# Reading the interface of a minibinder against an Ignavibacteriota protein

The target is a secretion system C-terminal sorting domain-containing protein from an Ignavibacteriota bacterium, or possibly one domain of it: MKNLITSVEQIDNIPVDFSLKQNYPNPFNPSTTIEYSIPSRNHVTLKVYDVLGKEVTTLVSDTKPSGNYQVSFDANNLSSGVYFYRIIAGNFQEVRKMILSK

The starting design is a 94-residue minibinder: LKFLDLSFGYTKYEEDEDGETSEIISMEIKYEDDNGEPEYLNVFIEIDKEILAENPGAEEKLEELIEEVDDEEVKEKIEEVLKLIKEIRAKLSQ

Structure prediction before any mutation:
């Protein structure tokens, strides 16, 4: 999904750094949005894990151009609790916690 | 067991709701089990809350995997995670 950019801000739509943002809403029920940014073309994986370290799903596994991205995570079939989401893009790796509250 | 790959991550951030700091170490090890099947071991440690991933076999598996790793940098990362797990568990028993 392309970001809409207007006027002067079009020049700055390419992110300067990698980032992984806090999901919103958090806590969530049953859906949440995860945003991330990559400043250059990379293969990106974004996966969700439960507290046992078991992979719940892969949200992104694809080569992406530079840009700002959003992905939806739907947890309809999961139990309330803590989950982790982790991004890997080249040498960039980050993890955050999200809370499913049904 | 045959070690295949290590992915290691560290993130420290403030949560939006309460401004509490979350500090999370993550490690994913890809390996082949004795049957040649691909497997993953994931460990998550939230340091501020002294919370460990609730994988009850993780320490034994990590100790087993260290013996199969030739890359010294990878071995050091696994050893750091093991030390953190043991330190957190020791603190909780006090």

The site spans several target strands and nearby loops. Binder Thr11 and Tyr13 hydrogen-bond to the backbone of target Val95 and Lys97, respectively. Binder Ile24 and Phe44 rest against target Phe84 and Val95, while binder Glu15 and Glu46 form salt bridges with target Lys97.

Every structure and binding outcome here comes from computation, not experiment. Each candidate is made from, and compared with, the best design so far, called the parent sequence.

## The first strand and the interface margins

With G9S+E54W, the binder is predicted to bind the target more tightly. Ser9, on its first strand, settles against target Gln93, which glycine only grazes. Loop residue 54 keeps its backbone hydrogen bond to target Val51. Elsewhere, target Arg86 gains hydrogen bonds from binder Ser26 and Asn42 and a salt bridge with binder Glu28. Neither mutation can be credited alone, and both enter the parent sequence.

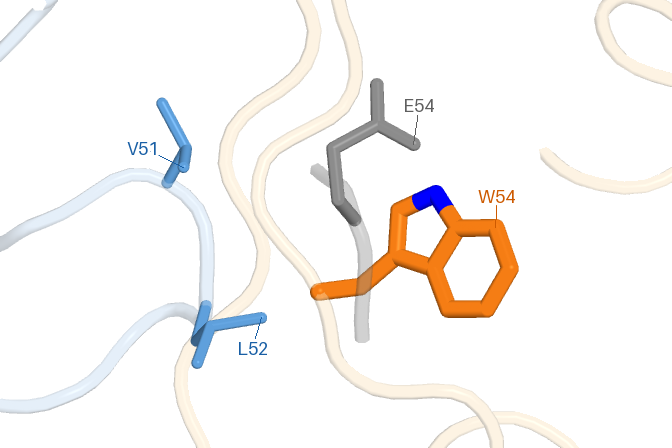
E54W is shown with the old side chain in gray, the new one in orange, and target Val51 and Leu52 in blue. In every panel, a dashed line is a polar contact in that particular model; the text follows the consensus of the predictions, so the two can differ.

Following K49S+I51V, the modelled complex is about equally stable. Binder Ser49 removes a positive loop charge near target Lys97, and binder residue 51, on the fourth strand, trades a glancing contact with target Phe84 for packing against Val82. Relieving repulsion sounds useful, but the pair brings no clear net gain and is not kept.

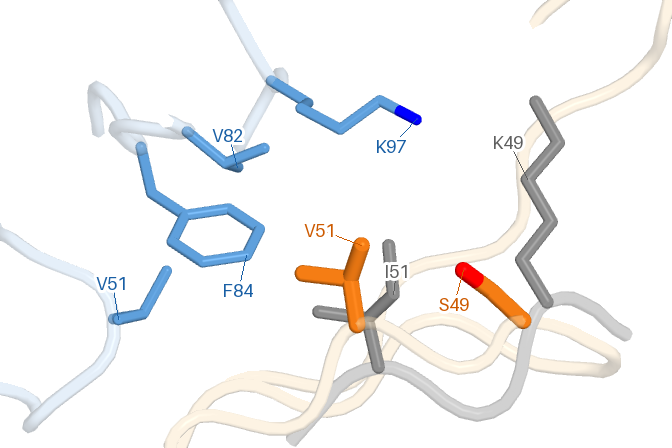
K49S+I51V is shown with target Val51, Val82, Phe84 and Lys97.

Let's talk about T11R. It is predicted to hurt binding. Binder Arg11 forms a salt bridge with target Glu94 but gives up threonine's packing and hydrogen bond at Val95. Binder Tyr13 shifts its hydrogen bond from the backbone of target Lys97 to that of Val95, and binder Glu15 loses its bridge to Lys97. The new charge pair apparently cannot repay a disturbed strand.

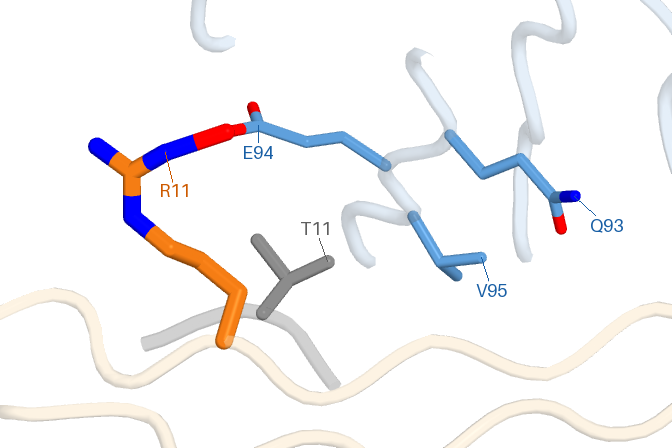
T11R is shown beside target Gln93, Glu94 and Val95.

If Y13Q+L52F is engineered into this binder, the target is expected to find it a far looser partner. Binder Gln13 retains tyrosine's contacts with target Arg96 and Lys97 and adds a hydrogen bond to Gln22, while binder residue 52 loses its faint contact with target Val51. Binder Glu15 and Phe44 also let go of target Lys97 and Arg86, respectively. These indirect losses may matter, since the local contacts hardly explain so large a drop.

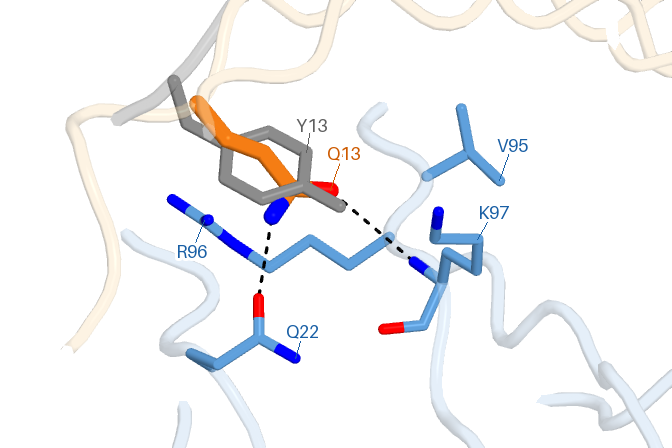
Y13Q is shown with target Gln22, Val95, Arg96 and Lys97.

## Across the face of the sheet

With E28M+F44Y, the computed association deteriorates sharply, and no reliable bound arrangement emerges. In the parent sequence, Glu28 on the second strand hydrogen-bonds to target Tyr49 and pairs with Arg86. Binder Phe44, on the third, nestles among target Tyr49, Phe84, Arg86 and Val95. Methionine cannot form the salt bridge, and tyrosine's hydroxyl may be hard to bury, so either mutation could be responsible.

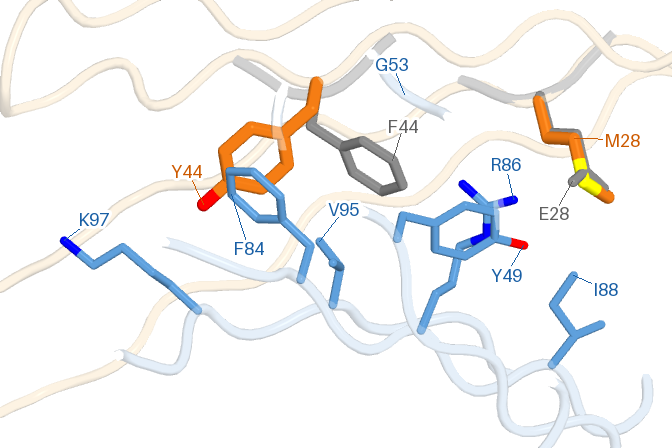
E28M+F44Y is laid onto the parent's pose, near target Tyr49, Phe84, Arg86 and Val95.

Next to the parent sequence, the S26E+K49L candidate is predicted to bind far worse and cannot be placed with confidence. Binder Ser26 ordinarily hydrogen-bonds to target Arg86 while lying against Val95. Because removing binder Lys49 is tolerated in K49S+I51V, suspicion falls on the glutamate, perhaps too long and too charged for this spot. Leucine's part remains unresolved.

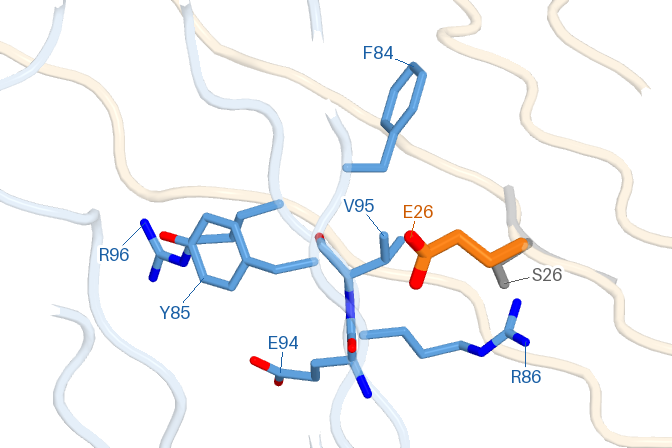
S26E is superimposed on the parent's pose, with target Phe84, Arg86 and Val95 among the residues drawn.

With T11Y, the modelled binder holds the target much less tightly. Binder Tyr11 hydrogen-bonds to target Glu94 but, like arginine, abandons Val95. Binder Tyr13 loses its bond to target Lys97, binder Glu15 switches from Lys97 to Arg96, and binder Glu28 loses its bond to target Tyr49. Both replacements suggest that position 11 needs a compact side chain to stay close to the target strand.

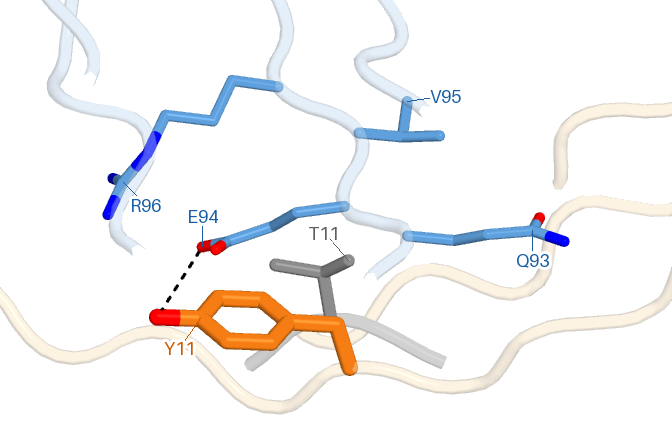
T11Y is shown alongside target Gln93, Glu94, Val95 and Arg96.

Following S7T+E28W, the complex is predicted to be less stable. Binder residue 7 only brushes target Ile88 and Gln93 in either form. Binder Trp28 lies against target Arg86 but lacks glutamate's salt bridge and its hydrogen bond to Tyr49, and binder Phe44 loses contact with Arg86. An aromatic ring can pair well with arginine, yet here it seems a poor substitute for an opposite charge.

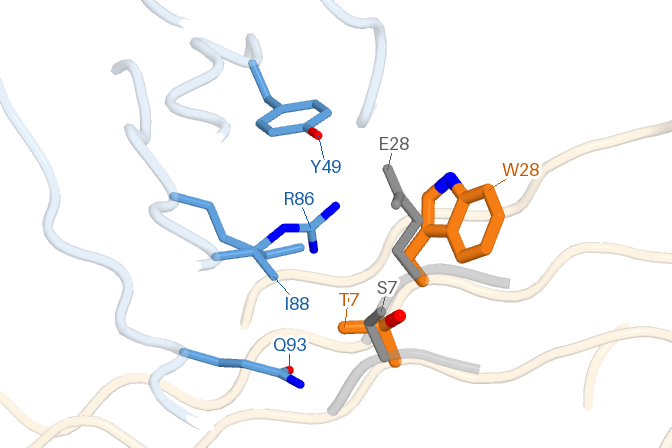
S7T+E28W is shown with target Tyr49, Arg86, Ile88 and Gln93.

Consider F8W+F44M. It hurts predicted binding badly. Binder residue 8 stays marginal, while Met44 still reaches target Tyr49, Phe84 and Val95 but no longer Arg86. On the binder's first strand, Tyr13 gains a hydrogen bond to target Glu94, but Thr11's packing on target Val95 and the polar links to Lys97 disappear. Flexible methionine may fill the site less well than a flat ring, or tryptophan may unsettle the strand.

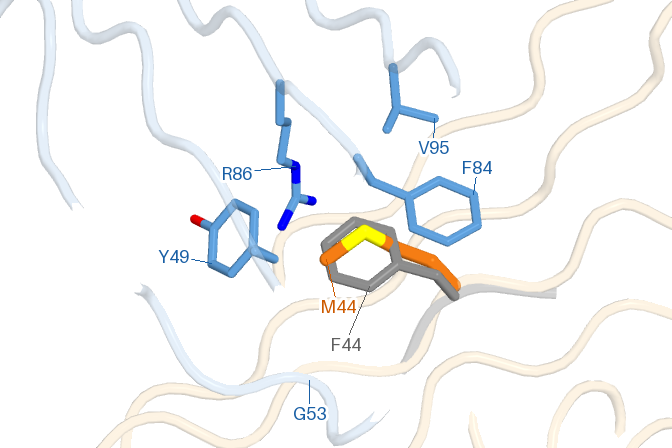
F44M is shown among target Tyr49, Gly53, Phe84, Arg86 and Val95.

## The third strand, a loop and a helix

If E46D+N55P is built into the binder, the target is expected to find it a tighter partner. Binder Asp46 keeps the salt bridge to target Lys97 with a shorter side chain, and Pro55, like asparagine, only skims target Leu52. Binder Glu28 even loses its hydrogen bond to target Tyr49. The contacts do not explain the gain, though both replacements could reduce the flexibility lost on binding. Both join the parent sequence.

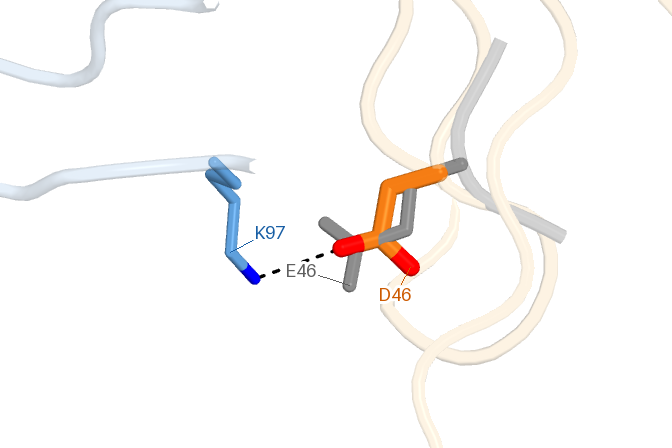
E46D is shown next to target Lys97.

With W54A, the predicted association improves. The hydrogen bond to target Val51 survives, as it involves only backbone atoms. Binder Ile51 now leans on target Lys97, and binder Lys49 no longer sits close to that like charge. Removing the bulky ring may let the loop settle more comfortably, a reminder that a mutation inherited in a successful pair need not be the best choice. Ala54 is carried forward.

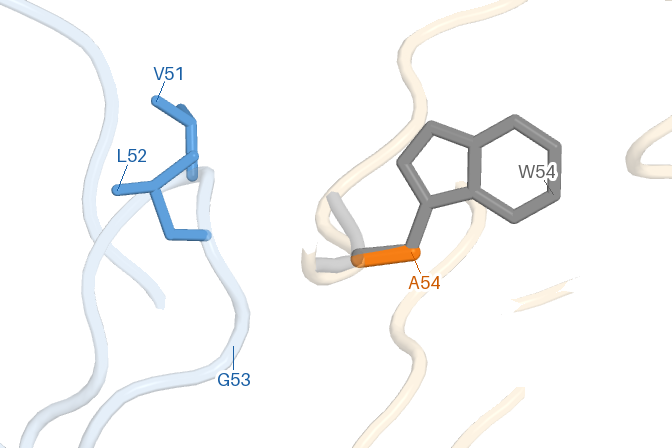
W54A is shown beside target Val51, Leu52 and Gly53.

Next to the parent sequence, the I78M+K83R candidate is computed to bind about equally well. Both positions lie in the binder's second helix and make no lasting contact with the target before or after, which probably explains the result. The parent sequence stays as it is.

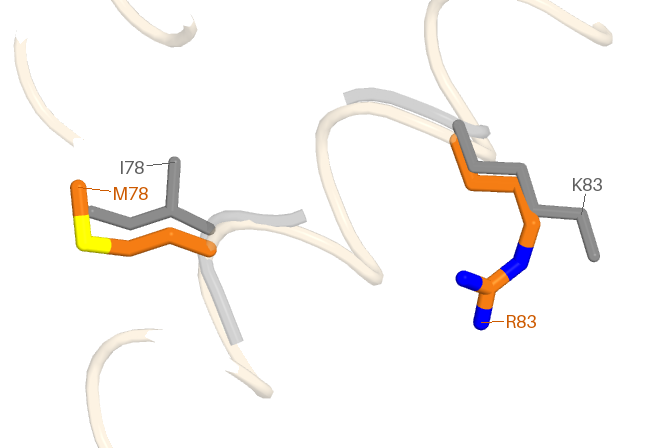
I78M+K83R is shown with no target residue near enough to draw.

## The second strand and its neighbors

With S26Q+E28F, the binder is predicted to bind less tightly. Binder Gln26 keeps serine's contacts with target Arg86 and Val95, but Phe28 loses the salt bridge and finds no steady partner. Target Arg86 gains a hydrogen bond from binder Ser7 while losing its bond to Asn42 and its packing with Phe44, both of which make new contacts with target Gly53. As with tryptophan at position 28, the missing charge is a plausible cause.

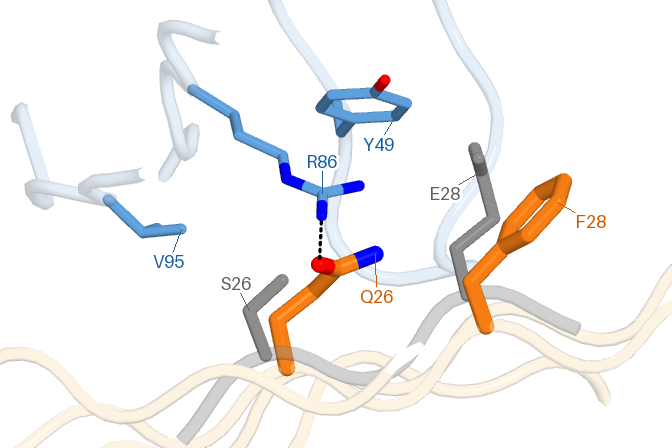
S26Q+E28F is shown with target Tyr49, Arg86 and Val95.

Following I24E+A54W, the modelled complex is far less stable, with no dependable geometry. Binder Ile24 normally covers target Phe84, Val95 and Arg96. Restoring Trp54 alone would merely recreate the previous parent sequence, which does dock, so the collapse points to Glu24. Burying a carboxylate against a largely nonpolar patch probably costs too much.

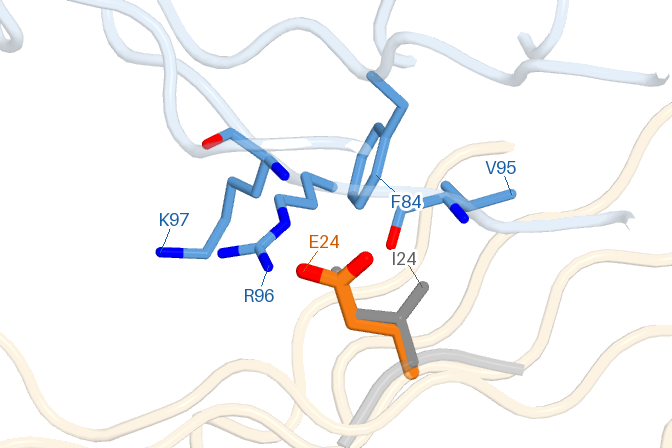
I24E is laid onto the parent's pose beside target Phe84, Val95, Arg96 and Lys97.

Let's turn to F44S+I51V. It greatly weakens predicted binding and leaves the binder's placement uncertain. Serine is too small and polar to replace binder Phe44's packing against target Tyr49, Phe84, Arg86 and Val95. That is the likelier cause, since I51V is tolerated in an earlier pair, although binder Ile51 now has a contact with target Lys97 to lose.

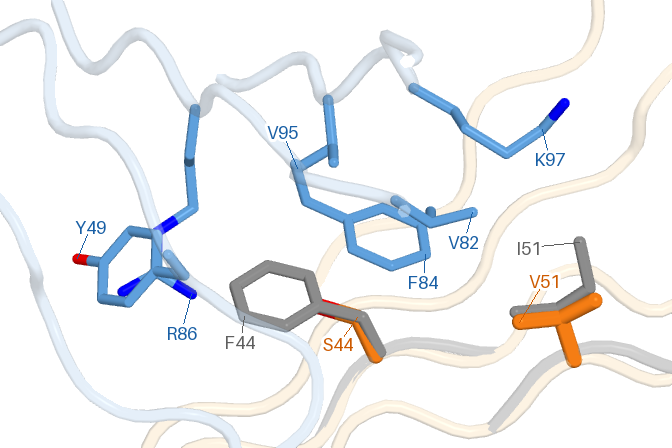
F44S+I51V is superimposed on the parent's pose near target Tyr49, Phe84, Arg86, Val95 and Lys97.

If S9Q+I24K is introduced, the target is expected to find the binder a much looser partner, and no convincing complex forms. Glutamine may crowd the spot where binder Ser9 meets target Gln93. Binder Lys24 would put a positive charge against target Phe84 and Val95, close to Arg96. Candidates with either charge at position 24 fare poorly, suggesting a need for hydrophobic packing.

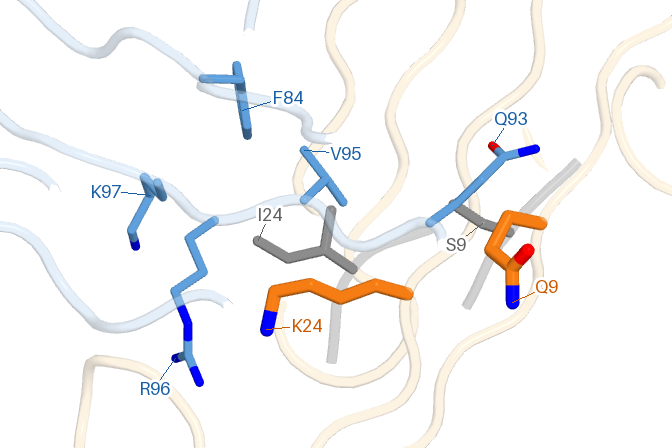
S9Q+I24K is laid onto the parent's pose with target Phe84, Gln93, Val95, Arg96 and Lys97.

## The whole interface

The best design carries G9S+E46D+E54A+N55P relative to the start. It is predicted to bind far better than the starting design, through a confidently modelled interface.

Its sequence is: LKFLDLSFSYTKYEEDEDGETSEIISMEIKYEDDNGEPEYLNVFIDIDKEILAAPPGAEEKLEELIEEVDDEEVKEKIEEVLKLIKEIRAKLSQ

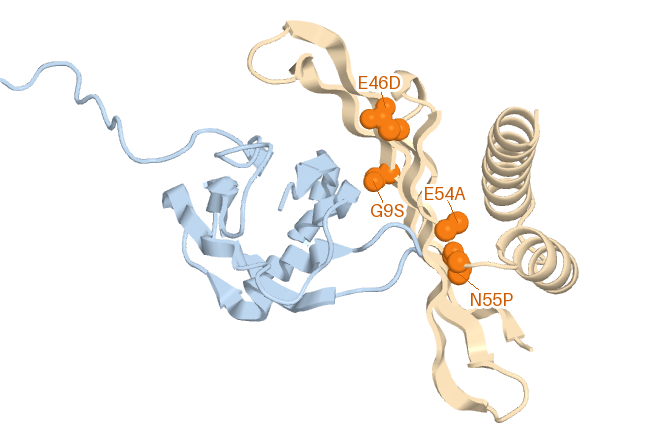
The final complex shows the target in pale blue and the binder in pale orange, with side chains that differ from the start as orange spheres.

The predictions favor a hydrophobic center, with binder Ile24 and Phe44 covering target Phe84 and Val95, and the phenylalanine also reaching Tyr49 and Arg86. Beside it, they favor a polar network around target Arg86, built from binder Asn42, a small Ser26 and an acidic Glu28. A compact Thr11 and an aromatic Tyr13 tie the binder's first strand to the target backbone, while binder Glu15 and Asp46 complement target Lys97. At binder position 54, where the backbone makes the bond, alanine is preferred to tryptophan.

The predictions argue against bulky residues at binder position 11. With less certainty, because those mutations come in pairs, they also argue against charge at 24, longer side chains at 26, removing the acid at 28, and replacing Tyr13 or Phe44.